# Editing a nanobody against the toxin HicA

The target was the bacterial toxin HicA.

Target sequence: MTEKILGQMRREPTNVRFSALLKVCTQYFGEPRRSGTSHAVFKTPWPGDPRVNIQNDNGKAKAYQVRQVLQAIEKLTESQHAR

Starting nanobody, numbered sequentially along the chain: QVQLQESGGGLVQPGGSLRLSCAASGSTFDRNLYGWYRQPPGKQREWVATIAPVGYAVYADSVKGRFAISRDNAKNTVYLQMNDLKPEDTAVYYCNASSGWRESWGQGTQVTVSS

The predicted pose of the binder on its target:
């Protein structure tokens, strides 16, 4: 399930549902802080960038945030592979 | 509300090893990031390592290759294996549990690396 969503994020970052992105981010980074009616902010294991902040845009995620989430997951995964 | 208890600190010679433990209680262990921070004498607290809920770890550059963070979800415990210790690793080490809206700290455990 998560691997299919990651594939869609890579192939079509402009066509990712907010609910799907929220599930992926929660699995990798834990419980978000919900800010406002349409924002979710996650802690990352590192200080600074990339950040994991996502917004609901009429049911879809914003493409640049999808790309930021992919960068964050790749950074996390690369740290694991070096071990 | 997560409660954290650190243990395993002590005095060690340069080049030695220590394993720190952090027992977590009072909340859902699996949904938090866990990290280790340290405060060297006379300096501000600095980040050491963090382990994500998915089990992947990230390290500060100064400890990469020498320290390893891990988590045991069955025991609700986080570990920091510290190898090849150096005098500059001397600090009070703190366990941290965090999410997007909550953060908890342990009381700290002293690590002293001295010849």
């Amino acid at each position: 399930m998560t691997e299919k969503i990651l594939g869609q994020m890579r192939r079509e970052p402009t066509n990712v549902r907010f609910s799907a992105l929220l599930k992926v981010c929660t699995q990798y980074f834990g419980e978000p802080r919900r800010s406002g009616t349409s924002h979710a902010v996650f802690k990352t294991p590192w200080p600074g960038d990339p950040r994991v902040n996502i917004q609901n845009d009429n049911g879809k995620a914003k493409a640049y945030q999808v790309r930021q989430v992919l960068q964050a997951i790749e950074k996390l995964t690369e740290s694991q592979h070096a071990r | 509300q997560v409660q954290l208890q650190e243990s395993g600190g002590g005095l060690v010679q340069p080049g030695g090893s220590l394993r720190l433990s952090c027992a977590a209680s009072g909340s859902t262990f699996d949904r938090n990031l866990y990290g280790w921070y340290r405060q060297p004498p006379g300096k501000q607290r600095e980040w050491v390592a963090t382990i994500a809920p998915v089990g992947y770890a990230v390290y500060a550059d100064s400890v990469k290759g020498r320290f390893a963070i891990s988590r045991d979800n069955a025991k609700n415990t986080v570990y920091l294996q510290m190898n090849d210790l150096k005098p500059e690793d001397t600090a009070v080490y703190y366990c941290n549990a965090s999410s997007g809206w909550r953060e908890s700290w342990g009381q700290g455990t002293q690590v002293t690396v001295s010849s």

All structures and binding outcomes described here were computed, and no measurement of affinity supports them.

## Leu33 to Ile

Changing the binder's Leu33 to Ile was predicted to weaken binding relative to the starting design, which served as the reference. Leu33, in the CDR1 loop, had packed against the target's Lys43 and Thr44. With isoleucine there, the complex could not be modelled reliably. The two side chains share a formula, but isoleucine branches closer to the backbone, so the result suggested that shape mattered here as well as hydrophobicity. The edit was dropped.

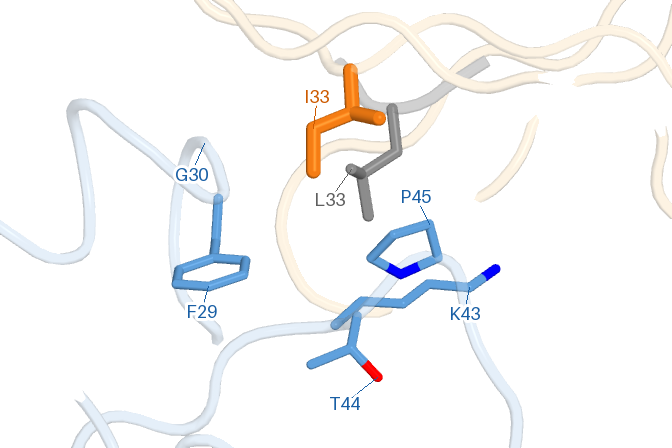
The binder's Leu33 to Ile edit near target Phe29, Lys43 and Thr44, with the old side chain in gray, the new one in orange and target residues in blue. Only one of the repeated predictions is pictured each time, with dashes for its possible hydrogen bonds; the discussion ignores those that don't recur across predictions.

## Ser99 to Arg

Predicted binding was weaker after the edit of Ser99 to Arg in CDR3. The serine had only grazed the target's Glu31 and Lys43, and the arginine design had no dependable bound position. Arginine could in principle pair with the glutamate, but it may instead have crowded the site or brought positive charge too near the lysine. Ser99 stayed.

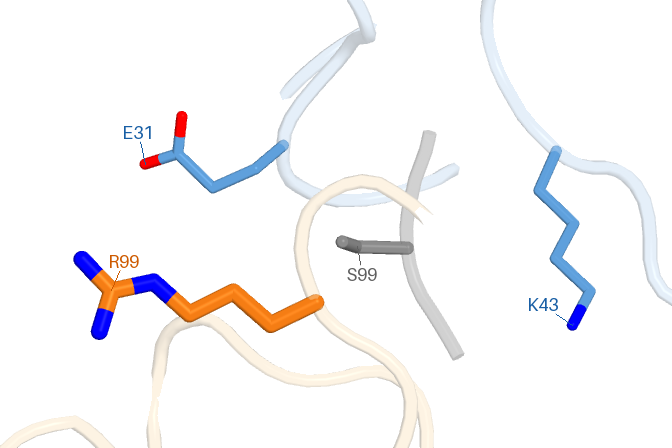
Ser99 to Arg in the binder, shown with target Glu31 and Lys43.

## Gly55 to Glu and Glu103 to Val

Together, Gly55 to Glu and Glu103 to Val were predicted to weaken binding, and the nanobody's placement became uncertain. Gly55, in CDR2, had just brushed the target's Gln80, whereas Glu103, in CDR3, had formed a salt bridge with the target's Lys43. Valine cannot make such a charge pair, which offered a plausible explanation. A new charge at position 55 could also have contributed, and neither edit was tested alone. Both were discarded.

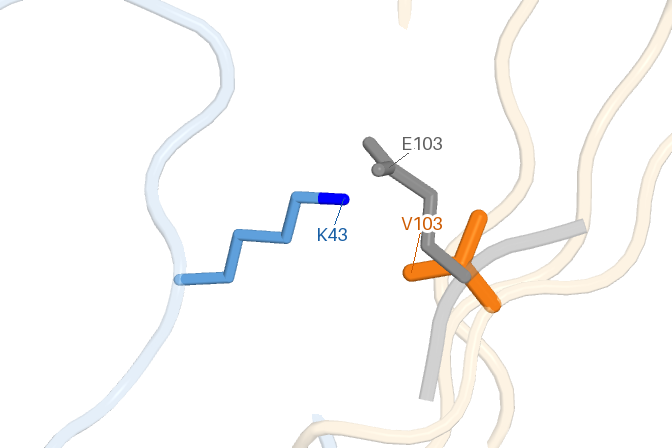
The binder's Glu103 to Val edit beside target Lys43.

## Leu33 to Phe

The edit of Leu33 to Phe gave weaker predicted binding than the reference. Where leucine had rested on the target's Lys43 and Thr44, phenylalanine yielded no trustworthy arrangement of the two proteins. A broad, rigid ring may have fitted poorly in a space that suited leucine, which agreed with the shape preference inferred from isoleucine. The starting design remained the reference.

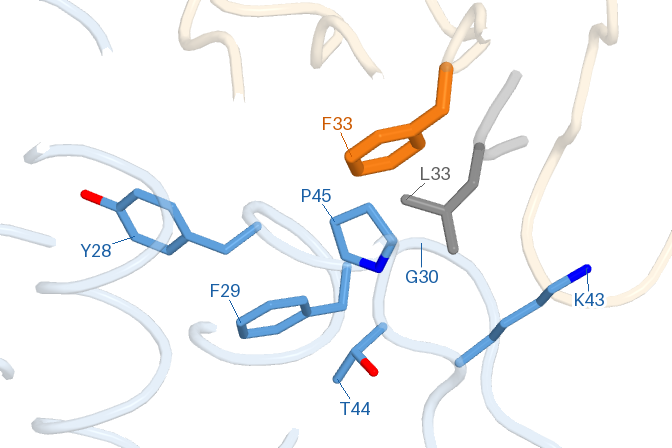
Leu33 to Phe in the binder, among target residues including Phe29, Lys43 and Thr44.

## Trp101 to Ser

Replacing Trp101 with Ser in CDR3 was predicted to strengthen binding. The tryptophan had hydrogen-bonded to the target's Glu31 and packed against both Glu31 and Arg33. Serine kept only the packing on Arg33, so the contacts did not explain the gain. One possibility was that a small polar residue sat more easily than a bulky ring on this charged patch. This design became the reference.

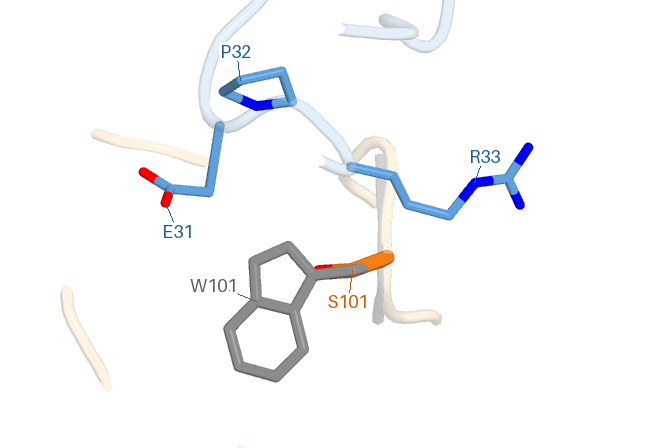
The binder's Trp101 to Ser edit, with target Glu31, Pro32 and Arg33.

## Tyr56 to Ser

With Tyr56 changed to Ser, predicted binding was much weaker. In the reference, this CDR2 tyrosine lay against the target's Leu76, in a helix, and Gln80, in the loop that follows. The serine design could not be placed on the target with confidence. Serine retains a hydroxyl group but lacks the ring, so the loss was probably one of broad packing surface. Tyr56 was retained.

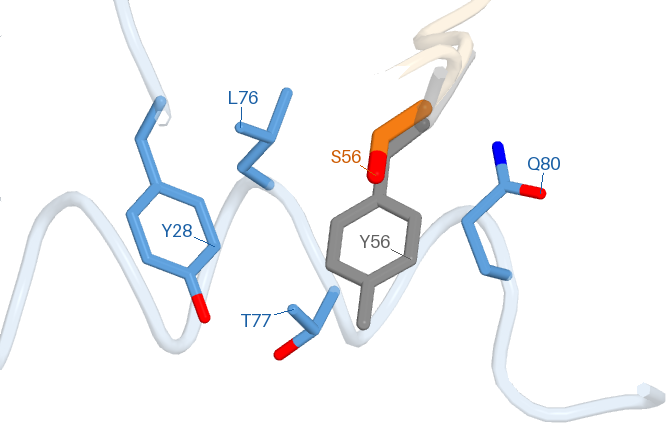
Tyr56 to Ser in the binder, facing target Tyr28, Leu76, Thr77 and Gln80.

## Val54 to Leu

A large strengthening of binding was predicted for Val54 to Leu, also in CDR2. Valine had packed on the target's Tyr28. Leucine preserved that contact and reached Gln27, the adjacent residue in the same helix. Its extra carbon probably let it cover more of the helix surface without introducing a polar group that needed a partner. The edit was carried forward, and the reference now held Leu54 and Ser101.

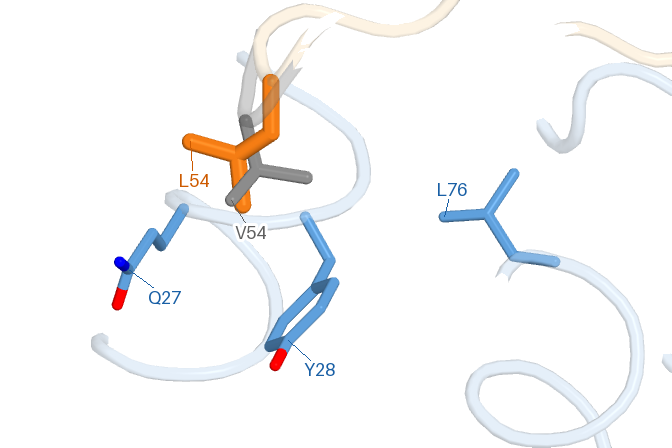
The binder's Val54 to Leu edit, alongside target Gln27, Tyr28 and Leu76.

## Ser99 to Lys

Ser99 to Lys was predicted to weaken binding sharply. Lysine packed against the target's Glu31, as serine had in the reference, but formed no salt bridge with it. Elsewhere, the binder's Ser98 gained packing and a hydrogen bond with target Lys43. The binder's Arg31, however, lost its backbone hydrogen bond to target Glu31, and the binder's Leu33 lost contact with target Phe29 and Thr44.

These shifts suggested that accommodating the lysine disturbed the seating of CDR1. Like arginine, this long, positive side chain appeared unsuited to the position, and it was rejected.

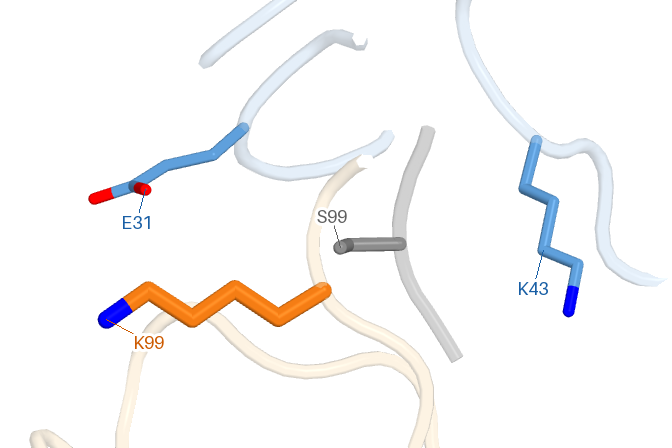
Ser99 to Lys in the binder, drawn with target Glu31 and Lys43.

## Ala52 to Ile

Predicted binding became far weaker when Ala52 was changed to Ile. The CDR2 alanine had touched the target's Leu76, and isoleucine extended that packing to Tyr28 and Pro45. The added contacts therefore did not account for the outcome. A branched side chain may have overfilled a space sized for a methyl group, touching more neighbours while fitting less well. The reference kept Ala52.

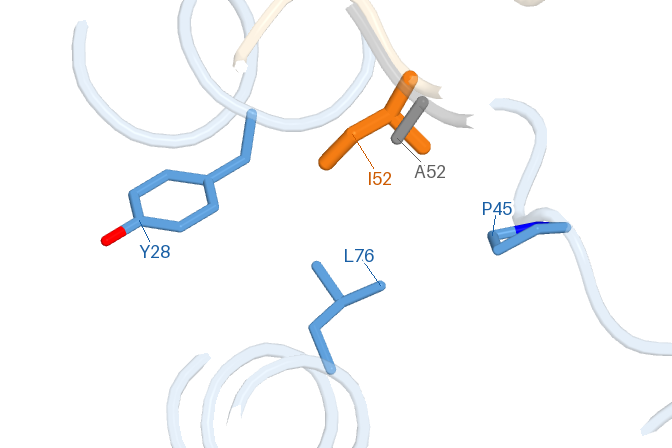
The binder's Ala52 to Ile edit amid target Tyr28, Pro45 and Leu76.

## Leu33 to Phe alongside Leu54 and Ser101

Made in the current reference, Leu33 to Phe was predicted to weaken binding greatly. Leucine here packed on the target's Phe29 as well as Lys43 and Thr44, while the phenylalanine design again lacked a reliable binding geometry. The edits at positions 54 and 101 had evidently not made the ring acceptable, so Leu33 stayed.

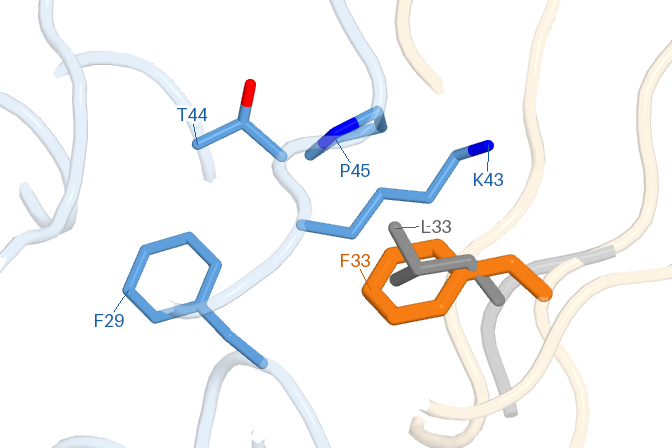
Leu33 to Phe in the binder, next to target Phe29, Lys43, Thr44 and Pro45.

## Thr50 to Met

The edit of Thr50 to Met left predicted binding much weaker. This CDR2 threonine had packed on the target's Pro45 and hydrogen-bonded to its backbone. With methionine, no convincing complex emerged. Methionine is longer and has no hydroxyl to donate a hydrogen bond, so crowding, loss of the polar contact or both could have been responsible. The edit was not kept.

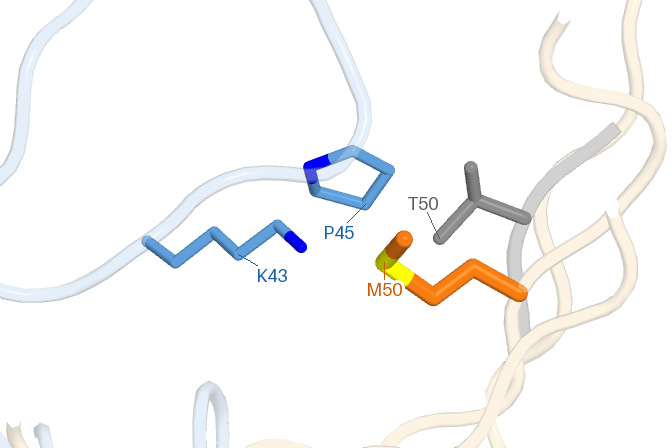
The binder's Thr50 to Met edit, near target Lys43 and Pro45.

## Tyr56 to Ile

Changing Tyr56 to Ile was predicted to weaken binding substantially. In this reference the tyrosine spread across the target's Tyr28, Leu76, Thr77, Gln80 and His81, whereas the isoleucine design had no well-defined position on the target. Taken with the serine result, this implied that neither a hydroxyl nor a hydrophobic side chain was enough by itself. The reach and flat face of the ring probably mattered, and the reference was unchanged.

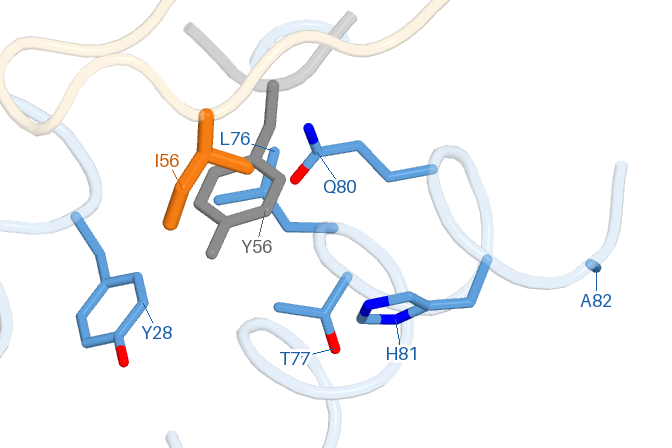
Tyr56 to Ile in the binder, shown against target Tyr28, Leu76, Thr77, Gln80 and His81.

## Thr28 to Asn and Thr50 to Leu

For the combination of Thr28 to Asn and Thr50 to Leu, predicted binding was far weaker, and the bound arrangement could not be established. The binder's Thr28, in CDR1, had made no consistent contact with the target. Leucine at position 50, like methionine, added bulk and removed the hydroxyl where threonine had met the target's Pro45. That parallel made it the likelier cause, although an effect of Asn28 could not be excluded. Neither edit was adopted.

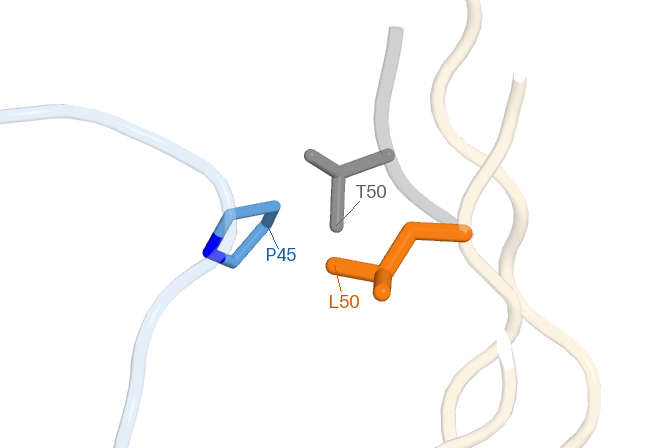
The binder's Thr50 to Leu edit beside target Pro45.

## Arg31 to Gln and Tyr56 to Ala

Arg31 to Gln and Tyr56 to Ala, made together, were predicted to weaken binding. Glutamine preserved the backbone hydrogen bond between binder position 31 and the target's Glu31, a bond that needs no particular side chain. Alanine still touched target Leu76 and Gln80 but no longer reached Tyr28, Thr77 or His81. The binder's Ala57 also lost its backbone hydrogen bond to target Gln80, and its Leu33 lost contact with target Phe29.

The reduced packing fitted the other replacements of Tyr56. The contacts did not show why this decline was milder, and the effects of the paired edits could not be separated. Both were set aside.

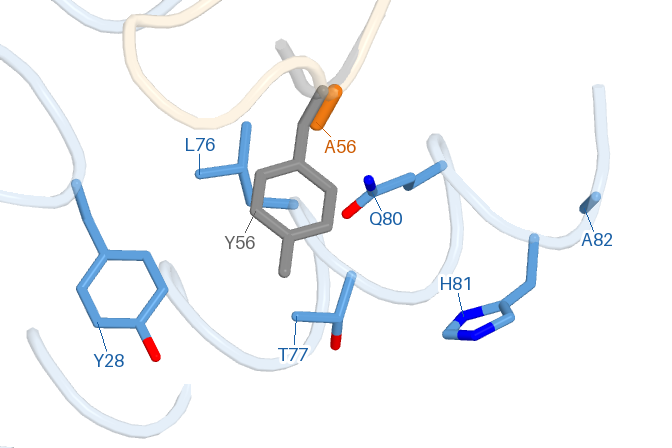
Tyr56 to Ala in the binder, with target Tyr28, Leu76, Thr77, Gln80 and His81.

## Gly55 to Asn

Predicted binding was essentially unchanged by Gly55 to Asn. Glycine had no steady target contact in this reference, and asparagine only skimmed the target's Gln80. The position appeared to have room for a neutral polar side chain but little to offer it. The reference retained Gly55.

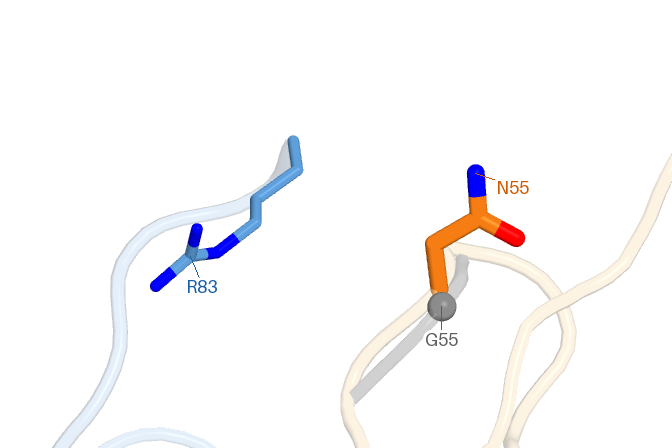
The binder's Gly55 to Asn edit, drawn with target Arg83.

## Ser99 to Asn and Gly100 to Ala

The adjacent CDR3 edits Ser99 to Asn and Gly100 to Ala were jointly predicted to strengthen binding. Asparagine packed on the target's Glu31, as serine had. Alanine preserved glycine's backbone hydrogen bond to that glutamate and added packing against target Pro32, Arg33 and Phe42. The binder's Ser98 also gained packing on target Lys43.

The alanine methyl group may have filled a small gap and restricted the loop's flexibility, while asparagine avoided the length and charge of arginine and lysine. Neither edit was isolated, so the gain belonged to the pair, and both were carried forward.

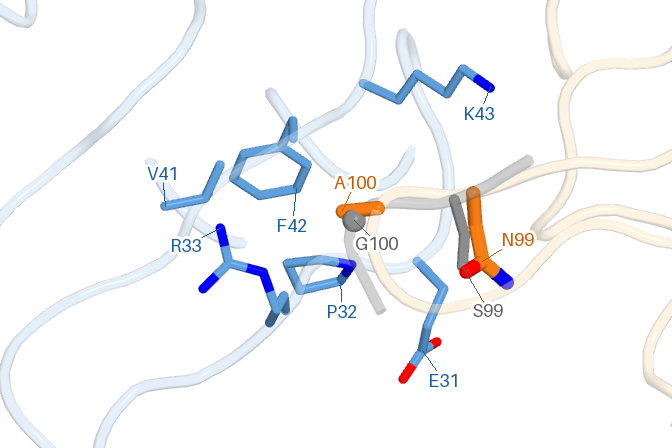
Gly100 to Ala and Ser99 to Asn in the binder, with target Glu31, Pro32, Arg33, Phe42 and Lys43.

## The resulting nanobody

The best design combined Val54 to Leu, Ser99 to Asn, Gly100 to Ala and Trp101 to Ser. Its predicted binding was far stronger than that of the starting design, and its interface was modelled with confidence.

Final sequence: QVQLQESGGGLVQPGGSLRLSCAASGSTFDRNLYGWYRQPPGKQREWVATIAPLGYAVYADSVKGRFAISRDNAKNTVYLQMNDLKPEDTAVYYCNASNASRESWGQGTQVTVSS

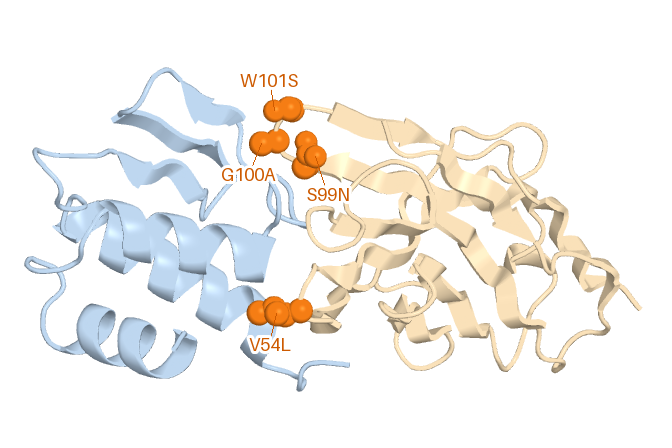
The whole final complex, with HicA in pale blue, the nanobody in pale orange and the side chains that differ from the start as orange spheres.

## What the predictions favored against HicA

In CDR2, the predictions favored close packing on the target's helices: leucine at binder position 54 against target Gln27 and Tyr28, and tyrosine at 56 across target Tyr28, Leu76, Thr77 and Gln80 through Ala82. Binder Pro53 packed on target Tyr28 and Phe29, and the backbone of binder Ala57 hydrogen-bonded to target Gln80. Small residues were preferred at binder positions 50 and 52, with threonine against target Pro45 and alanine against target Leu76.

On the more charged surface, the favored design paired binder Arg31 with target Glu31 and binder Glu103 with target Lys43 in salt bridges, although neither was tested in isolation. Binder Ser98 also hydrogen-bonded to that lysine, and binder Leu33 packed on it and target Thr44. Compact, uncharged residues suited binder positions 99 to 101, where Ala100 hydrogen-bonded through its backbone to target Glu31.

The predictions argued against long positive side chains at binder position 99, added bulk at 50 or 52, isoleucine or phenylalanine at 33, and removal of the ring at 56. They favored modest additions that fitted the available surface, and extra contacts alone did not ensure stronger predicted binding.